# Editing a minibinder against a winged helix DNA-binding protein

Target, a winged helix DNA-binding protein from Chloroflexota: MADPDQQAPHLRRKSLEELETLSLSELFPYWSNILWQAGMVPMLQHLLQINLTMSESQVLRQLYQRSFTIADVADALSITQSAASRAVDRLVRHGYVSRRENPADRRQKQLGLTASGTALVENLNNAFTSQLARLVARLSVEEQEQFRRLVAHMVAAYPDETADATLA

Starting binder, the first running best: MEEKLSREEIIEIARGAKKYFESFFLEINDQNLKVAVVFASSGGDIIDYEPEIVELLKEELKK

Predicted starting complex, target first:
């Protein structure tokens, strides 16, 4: 293979005129790269600085929505209860998660976020969205309105797996 | 349980991080290597292993 760019989607810098000739399937790789650079990188850099993994942040995000047990966390993340317990133990040591008594089963305590844990989730969300929001702000007002409408339609059309998991 | 990663776990993280290079069409640079490792990590003190995992990720990207 002499040139790997000829074997994969090409992300060579293109002018707006060139980009406008592309189909949506050709544009989505460029969009994916923007989401990584402007959204994922700031959030993941924050996690690295505080020595947390993405999986541990997913535990925090689940608890941001509602209280869970260790078993619930393991099920939600498709991991063993031992792995979930280790992740929760680290989050408790960092001061982000607390355990509370479960009157029905003292060995299966309910988990919740501390104030620091709640703030961390909000800071990670802000890290993910702030650069994307600044990029969107470079568009005209009309373009921003169109983008907002399309994103809302796409979100509404996408299945809500998180809510369905809690009803099961 | 101690927060230690086995050699096999470290290799698995590197292989998982490679998939994000493919999914997000990433350039190979220090920033992307480090954050992809964080994204692929499931637990432990990743900071202690991050340099080793990054080197393994570089080898995986050559494949």
């Amino acid at each position: 293979m002499a040139d790997p760019d000829q074997q994969a989607p090409h992300l060579r810098r293109k002018s707006l005129e060139e980009l406008e000739t592309l189909s949506l399937s050709e544009l989505f790789p460029y969009w994916s790269n923007i989401l990584w650079q402007a959204g994922m990188v700031p959030m993941l850099q924050h996690l690295l600085q505080i020595n947390l993994t993405m999986s541990e942040s997913q535990v925090l995000r689940q608890l941001y929505q509602r209280s869970f047990t260790i078993a619930d966390v393991a099920d939600a993340l498709s991991i063993t209860q031992s792995a979930a317990s280790r992740a929760v133990d680290r989050l408790v040591r960092h001061g982000y998660v607390s355990r509370r008594e479960n009157p029905a089963d003292r060995r299966q305590k309910q988990l919740g976020l501390t104030a620091s844990g709640t703030a961390l989730v909000e800071n990670l969300n802000n890290a993910f969205t702030s650069q994307l929001a600044r990029l969107v702000a470079r568009l005209s007002v009309e373009e921003q309105e169109q983008f907002r409408r399309l994103v809302a339609h796409m979100v509404a059309a996408y299945p809500d797996e998180t809510a369905d998991a809690t009803l099961a | 349980m101690e927060e230690k990663l086995s050699r096999e776990e470290i290799i698995e993280i590197a292989r998982g991080a490679k998939k994000y290079f493919e999914s997000f069409f990433l350039e190979i640079n220090d920033q992307n290597l480090k954050v992809a490792v964080v994204f692929a990590s499931s637990g432990g003190d990743i900071i202690d292993y991050e340099p080793e995992i990054v080197e393994l990720l570089k080898e995986e990207l050559k494949k």

All structures and binding effects here are computed, not measured.

## Trial 1: phenylalanine 39 to alanine, isoleucine 47 to phenylalanine

The binder's Phe39, in helix 2, packs against target Trp36, Met40, Leu44 and Met54, while its Ile47, in helix 3, contacts target Asn51. What happens when one shrinks and the other grows?

Prediction: The variant binds worse than the running best and is dropped. The binder shifts, and Phe47 spans target Asn51, Leu52 and Thr53, but Ala39 keeps only Leu44. Lost hydrophobic packing may outweigh the gain, though neither edit is isolated.

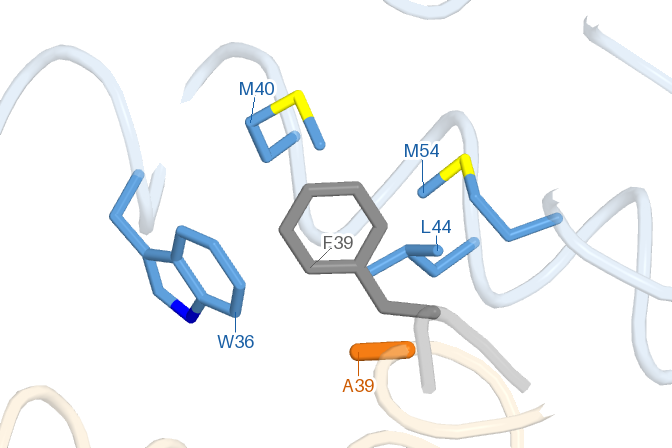
Phenylalanine 39 to alanine (old side chain gray, new orange) beside target Trp36, Met40, Leu44 and Met54 (blue). The close-ups each come from a single predicted structure, whose polar contacts are dashed; the discussion ignores those that don't recur across predictions.

## Trial 2: leucine 26 to methionine, glutamine 31 to phenylalanine

The binder's loop residue Leu26 rests on target Trp36, and Gln31, in helix 2, on target Val41. How do these hydrophobic replacements fare?

Prediction: Binding is far worse. The variant cannot be placed reliably on the target, so there are no new contacts to explain why.

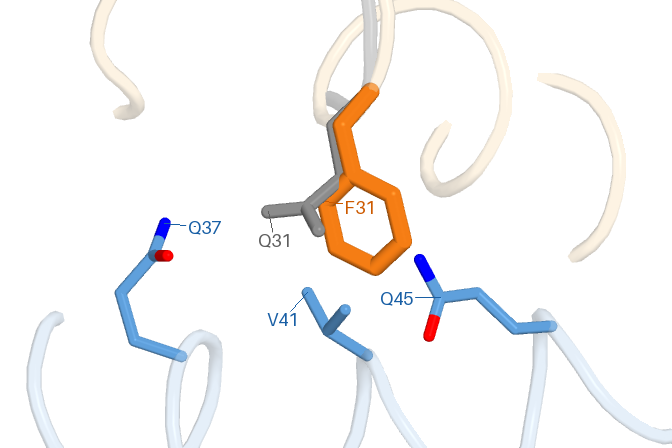
Glutamine 31 to phenylalanine, overlaid on the earlier pose, with target Gln37, Val41 and Gln45.

## Trial 3: phenylalanine 25 to leucine, valine 35 to tryptophan, isoleucine 46 to histidine

Binder Phe25, in a loop, packs against target Pro9, Leu11 and Pro29. Val35, in helix 2, meets target Trp36, Leu44 and Gln45, and Ile46 grazes target Asn51 and Thr53. What follows from replacing all three?

Prediction: This design binds much worse, and its position is uncertain. Tryptophan may be too bulky for valine's space, but the other edits could also contribute.

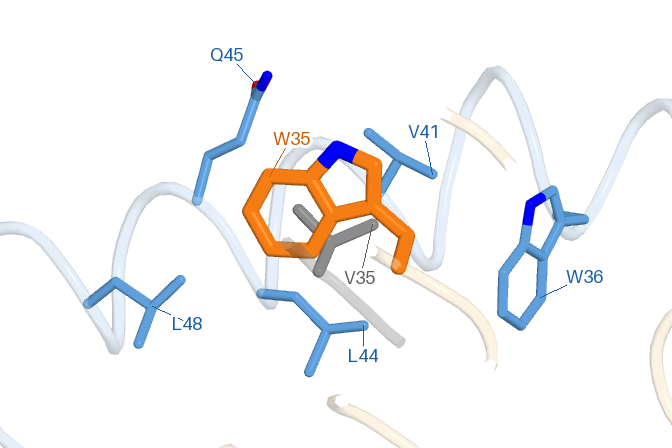
Valine 35 to tryptophan among target Trp36, Val41, Leu44, Gln45 and Leu48.

## Trial 4: phenylalanine 39 to glutamine, glycine 43 to isoleucine, isoleucine 47 to leucine

Binder Phe39 lies against the target's hydrophobic patch around Trp36, loop residue Gly43 skims target Thr53 and Glu56, and Ile47 contacts target Asn51. How does the interface respond?

Prediction: The result is far worse binding, with no dependable pose. One possible cost is placing a polar amide among nonpolar side chains.

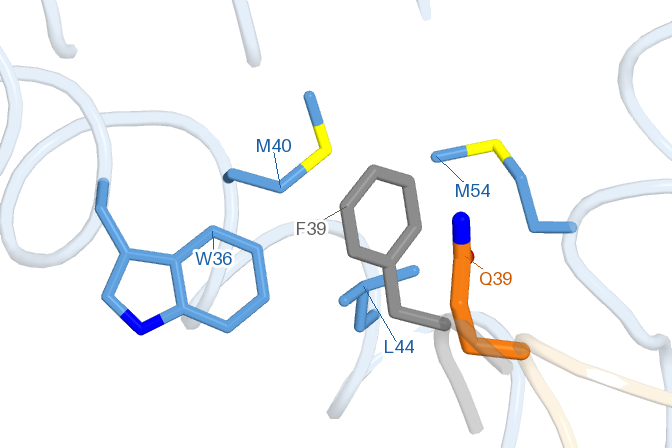
Phenylalanine 39 to glutamine with target Trp36, Met40, Leu44 and Met54.

## Trial 5: serine 23 to arginine, phenylalanine 25 to leucine

Binder Ser23, in helix 1, brushes target Ser32, and Phe25 packs on target Pro9, Leu11 and Pro29. What do an added charge and a smaller hydrophobe do?

Prediction: The pair binds far worse, and its placement is unclear. Leu25 recurs from trial 3, hinting that the ring helps, although it is never changed alone.

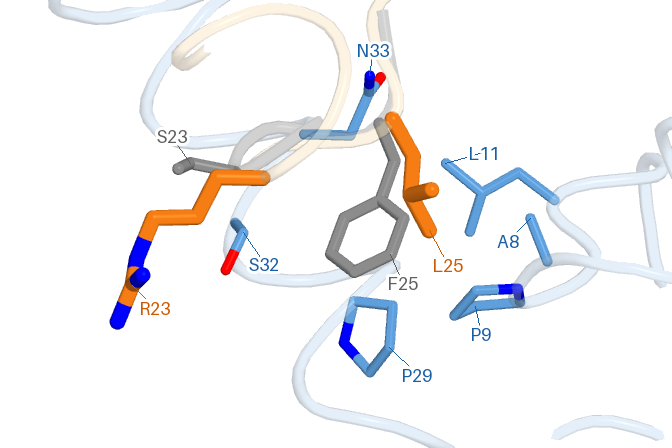
Serine 23 to arginine and phenylalanine 25 to leucine, overlaid on the earlier pose, near target Pro9, Leu11, Pro29 and Ser32.

## Trial 6: methionine 1 to isoleucine, glutamate 3 to leucine, serine 42 to glutamate

Binder Met1 and Glu3 have no lasting target contact, and loop residue Ser42 only grazes target Thr53 and Ser55. Do such peripheral positions matter?

Prediction: The variant binds far worse and finds no convincing placement. The sparse original contacts do not explain this.

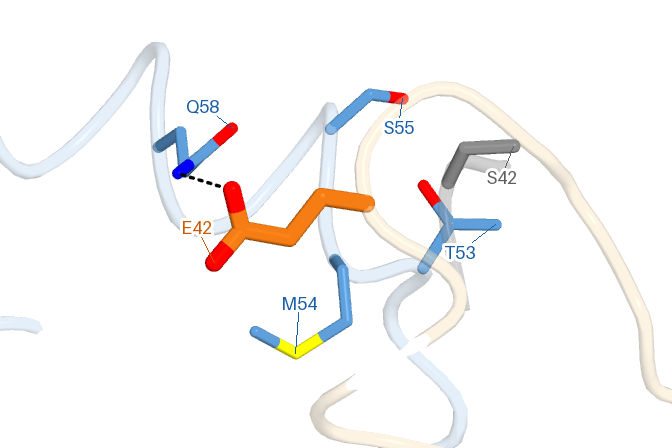
Serine 42 to glutamate near target Thr53, Met54, Ser55 and Gln58.

## Trial 7: leucine 26 to phenylalanine, asparagine 32 to serine

Binder Leu26 packs against target Trp36, to which Asn32, in helix 2, hydrogen-bonds. What if both partners change?

Prediction: Much worse binding follows, with the pose unresolved. Serine may be too short for the hydrogen bond, or phenylalanine may crowd the tryptophan.

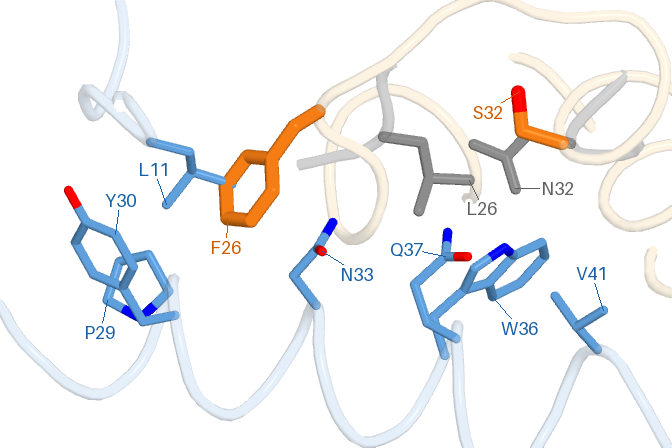
Leucine 26 to phenylalanine and asparagine 32 to serine, overlaid on the earlier pose, near target Asn33, Trp36 and Gln37.

## Trial 8: glutamate 3 to arginine, glutamine 31 to arginine, aspartate 45 to glutamate

Binder Glu3 is free of the target, and Gln31 touches target Val41. Asp45, in helix 3, hydrogen-bonds to target Asn51 and forms a salt bridge with Arg90. How do these charged replacements do?

Prediction: They bind far worse, without a trustworthy pose. Glutamate preserves the charge at 45, but its extra length might misalign those polar contacts.

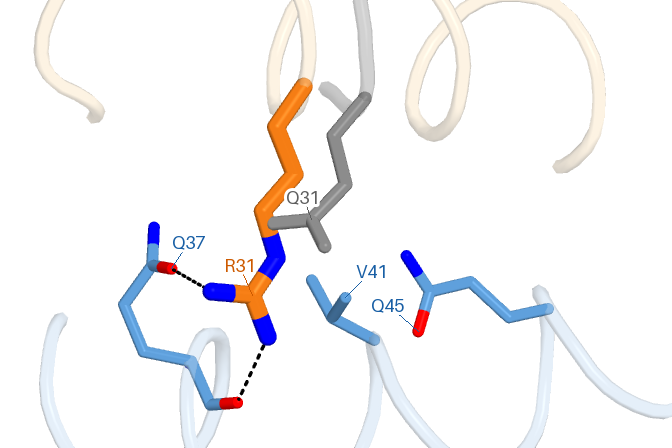
Glutamine 31 to arginine beside target Gln37, Val41 and Gln45.

## Trial 9: glutamate 3 to alanine, isoleucine 46 to phenylalanine

Binder Glu3 makes no steady contact, while Ile46, in helix 3, lightly touches target Asn51 and Thr53. What does a ring at 46 change?

Prediction: The design binds worse. Neither new residue engages the target, and binder Asp45 loses its hydrogen bond to target Asn51, a plausible cost. The starting design remains the running best.

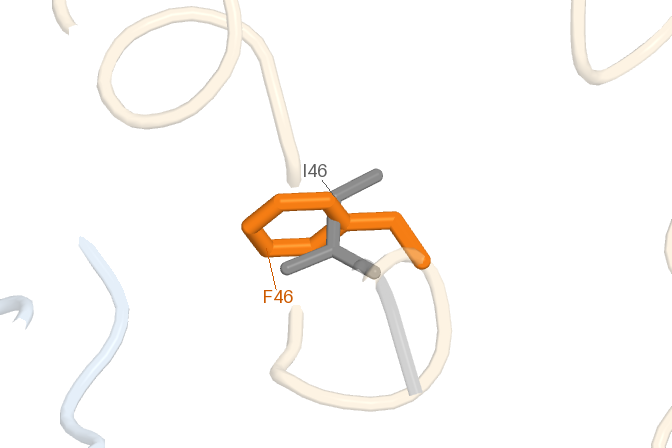
Isoleucine 46 to phenylalanine, with the old binder overlaid on the new pose and no target residue close enough to draw.

## Trial 10: alanine 36 to isoleucine, serine 42 to glutamine

Binder Ala36, in helix 2, packs against target Trp36, and Ser42 skims target Thr53 and Ser55. What comes of enlarging both?

Prediction: Binding becomes far worse and the pose doubtful. A branched side chain may not fit where alanine meets the tryptophan.

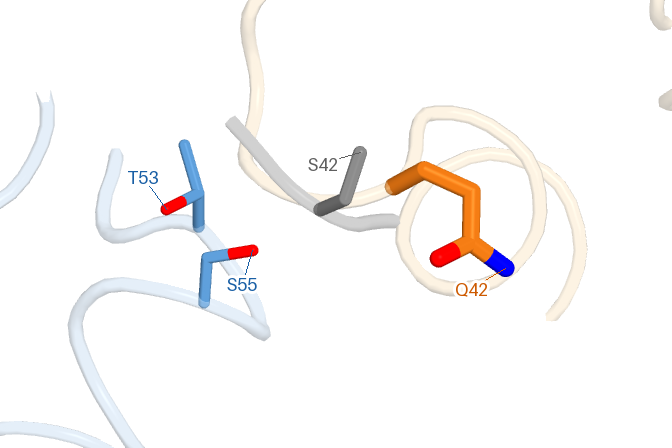
Serine 42 to glutamine near target Thr53 and Ser55.

## Trial 11: phenylalanine 24 to glutamate, glutamine 31 to methionine, phenylalanine 39 to tryptophan

Binder Phe24, in helix 1, and Phe39 both pack on target Trp36, and Gln31 touches target Val41. How does this combination compare?

Prediction: It binds far worse and cannot be positioned with confidence. Either a charge or a larger ring could disturb packing around target Trp36.

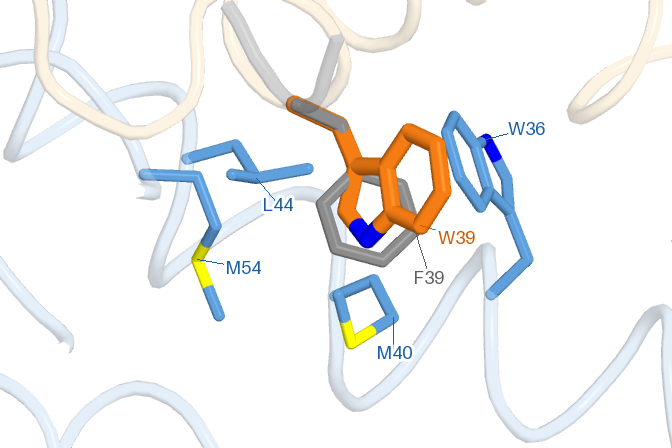
Phenylalanine 39 to tryptophan, overlaid on the earlier pose, with target Trp36, Met40, Leu44 and Met54.

## Trial 12: glycine 43 to aspartate, isoleucine 47 to phenylalanine, glutamate 50 to leucine

Binder Gly43 skims target Thr53 and Glu56, Ile47 packs and hydrogen-bonds with target Asn51, and Glu50, in helix 3, has no steady partner. What do these edits do together?

Prediction: The variant binds better and becomes the running best, carrying all three forward. Phe47 covers target Asn51, Leu52 and Thr53, while Asp43 grazes target Thr53 and Arg86, and Leu50 brushes target Leu48. The binder shifts, bringing Phe25 onto target Val41 and taking Leu26 off target Trp36.

The ring's broader packing may help, as may an acid near an arginine. Phe47 also appears in trial 1, however, so its company evidently matters.

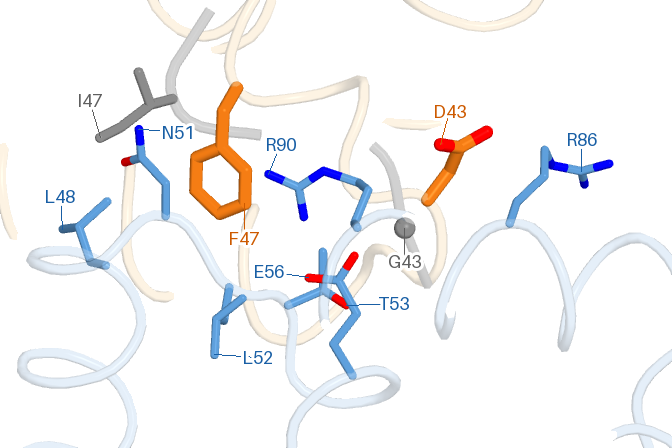
Isoleucine 47 to phenylalanine and glycine 43 to aspartate, near target Asn51, Leu52, Thr53 and Arg86.

## Trial 13: phenylalanine 25 to asparagine, serine 42 to aspartate

Binder Phe25 now rests on target Val41, and Ser42 still grazes target Thr53 and Ser55. What is the effect of more polar residues?

Prediction: Binding is worse than for the running best. Asp42 gains a hydrogen bond to target Ser55, but Asn25 only brushes target Pro9 and Leu11. The bond probably fails to repay the lost aromatic packing.

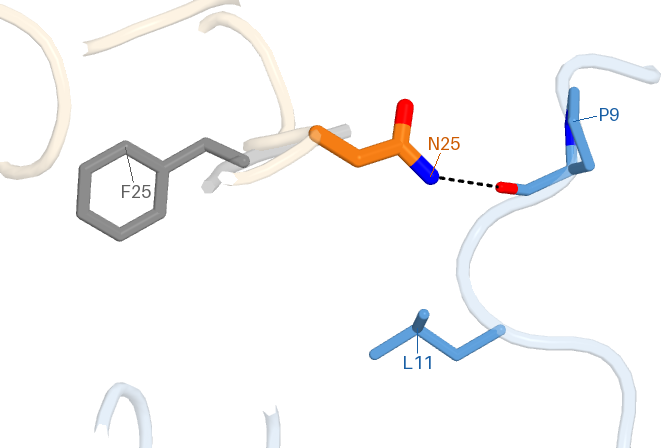
Phenylalanine 25 to asparagine, with the old binder overlaid on the new pose, near target Pro9 and Leu11.

## Trial 14: tyrosine 20 to phenylalanine, serine 23 to threonine, aspartate 45 to glutamate

Binder Tyr20, in helix 1, currently has no steady contact. Ser23 skims target His10 and Leu11, and Asp45 skims target Arg90. Do conservative swaps register?

Prediction: This set binds worse. None of the new residues holds a target contact, though such faint losses explain little.

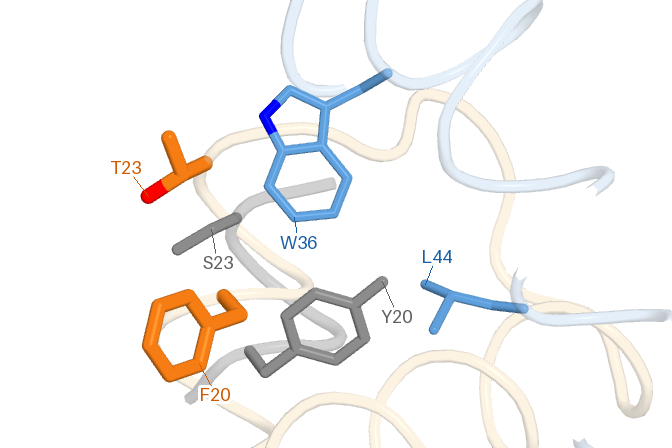
Serine 23 to threonine and tyrosine 20 to phenylalanine, with target Trp36 and Leu44.

## Trial 15: leucine 26 to serine, serine 42 to histidine

Binder Leu26 now packs on target Leu11 and Arg12, while Ser42 lightly touches target Thr53 and Ser55. How do these loop edits play out?

Prediction: Binding is about the same, and the running best stays. Ser26 merely grazes target Gln6, while His42 packs and hydrogen-bonds with target Ser55. Loss and gain may cancel, or both may be minor.

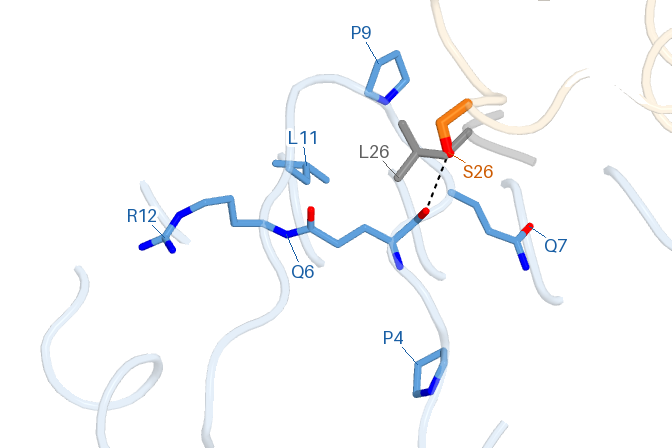
Leucine 26 to serine near target Gln6, Gln7, Leu11 and Arg12.

## Trial 16: lysine 34 to leucine, serine 42 to asparagine, phenylalanine 47 to alanine

Binder Lys34, in helix 2, packs on target Leu48, Ser42 skims target Thr53 and Ser55, and Phe47 covers target Asn51, Leu52 and Thr53. What happens when all are replaced?

Prediction: The design binds far worse. Asn42 makes a backbone hydrogen bond with target Ser55, but Leu34 and Ala47 lose touch with the target, and the binder shifts. Removing the ring likely costs an anchor, although the lysine's packing is lost too.

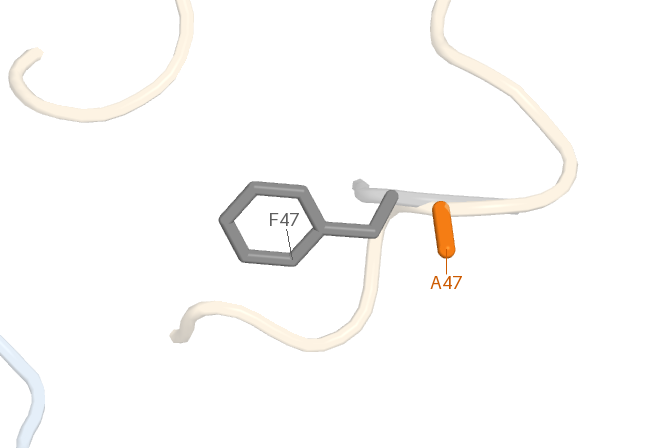
Phenylalanine 47 to alanine, with the old binder overlaid on the new pose and no target residue near enough to draw.

## Trial 17: tyrosine 20 to phenylalanine, leucine 26 to methionine, leucine 50 to histidine

Binder Tyr20 lacks a steady partner, Leu26 lies on target Leu11 and Arg12, and Leu50 brushes target Leu48. Where does this combination lead?

Prediction: It leads to much worse binding and no reliable pose. Met26 and Phe20 each appear in earlier setbacks, but the contacts identify no cause.

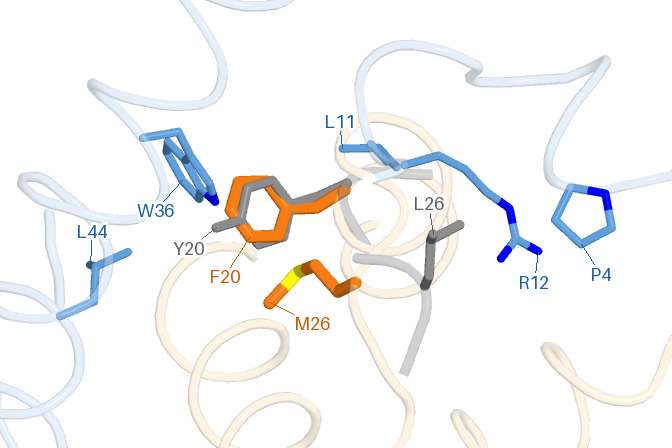
Leucine 26 to methionine and tyrosine 20 to phenylalanine, overlaid on the earlier pose, with target Leu11, Arg12 and Trp36.

## Trial 18: leucine 26 to alanine, valine 35 to leucine

Binder Leu26 packs on target Leu11 and Arg12, and Val35 now packs only on target Leu44. What if the first shrinks and the second grows?

Prediction: The pair binds better, and both edits enter the running best. Leu35 reaches target Leu44, Gln45 and Leu48, while Ala26 rests on target Gln7. As the pose shifts, binder Phe24 hydrogen-bonds to target Trp36, Phe25 packs on that tryptophan, and Phe39 gains target Met54. Leucine probably fills the hydrophobic surface more fully, and alanine may let the loop settle; their shares cannot be separated.

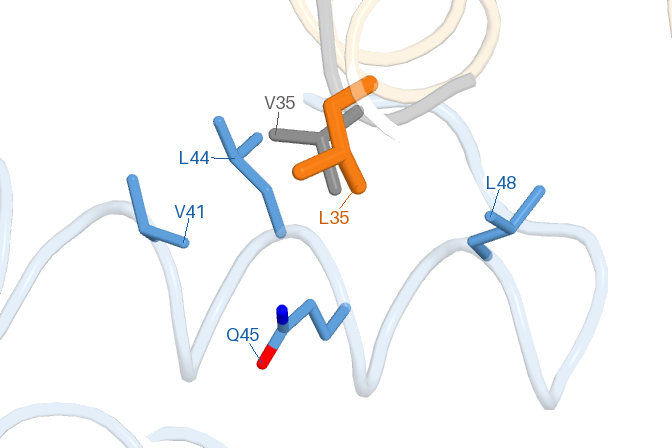
Valine 35 to leucine among target Val41, Leu44, Gln45 and Leu48.

## Trial 19: phenylalanine 21 to valine, phenylalanine 39 to alanine

Binder Phe21, in helix 1, has no steady target contact, whereas Phe39 packs on target Trp36, Leu44 and Met54. What does removing both rings do?

Prediction: Binding is roughly unchanged, so the running best stands. Val21 stays clear of the target and Ala39 keeps only Leu44, but binder Tyr20 moves onto target Trp36, perhaps compensating. The ring at 39 seems dispensable in this setting.

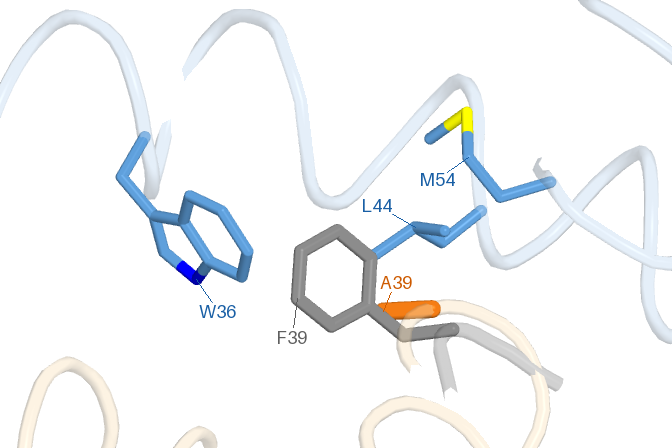
Phenylalanine 39 to alanine with target Trp36, Leu44 and Met54.

## What this target wants from a binder

The overall best comes from trial 18 and is predicted to bind far better than the start, with a confidently modelled interface. It carries Ala26, Leu35, Asp43, Phe47 and Leu50.

Final binder: MEEKLSREEIIEIARGAKKYFESFFAEINDQNLKLAVVFASSDGDIFDYLPEIVELLKEELKK

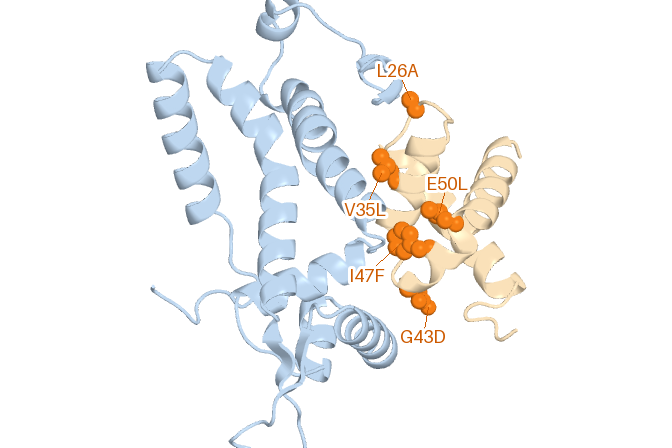
The final complex, with the target pale blue, the binder pale orange and side chains that differ from the start as orange spheres.

The predictions favor hydrophobic coverage of the target's helical surface. Binder Phe24 and Phe25 put aromatic rings against target Trp36. Medium-sized aliphatic residues, binder Leu35 and Val38, together cover target Leu44, Leu47 and Leu48, with Lys34 also resting on Leu48. Binder Phe39 adds packing, though alanine can be tolerated there, and a small residue suits position 26.

On the target's loop from Asn51 to Thr53, the predictions favor an aromatic at binder position 47, with Ile46 alongside. Backbone hydrogen bonds link binder Val38, Ser41 and Gly44 to target Met54, Thr53 and Arg90, respectively.

Because edits always come in groups, the cautions are tentative. The predictions disfavor removing the rings at binder positions 24, 25 or 47, tryptophan at 35 or 39, extra bulk at 26 or 36, and lengthening Asp45. They also give no support for trading hydrophobic packing for a hydrogen bond to target Ser55.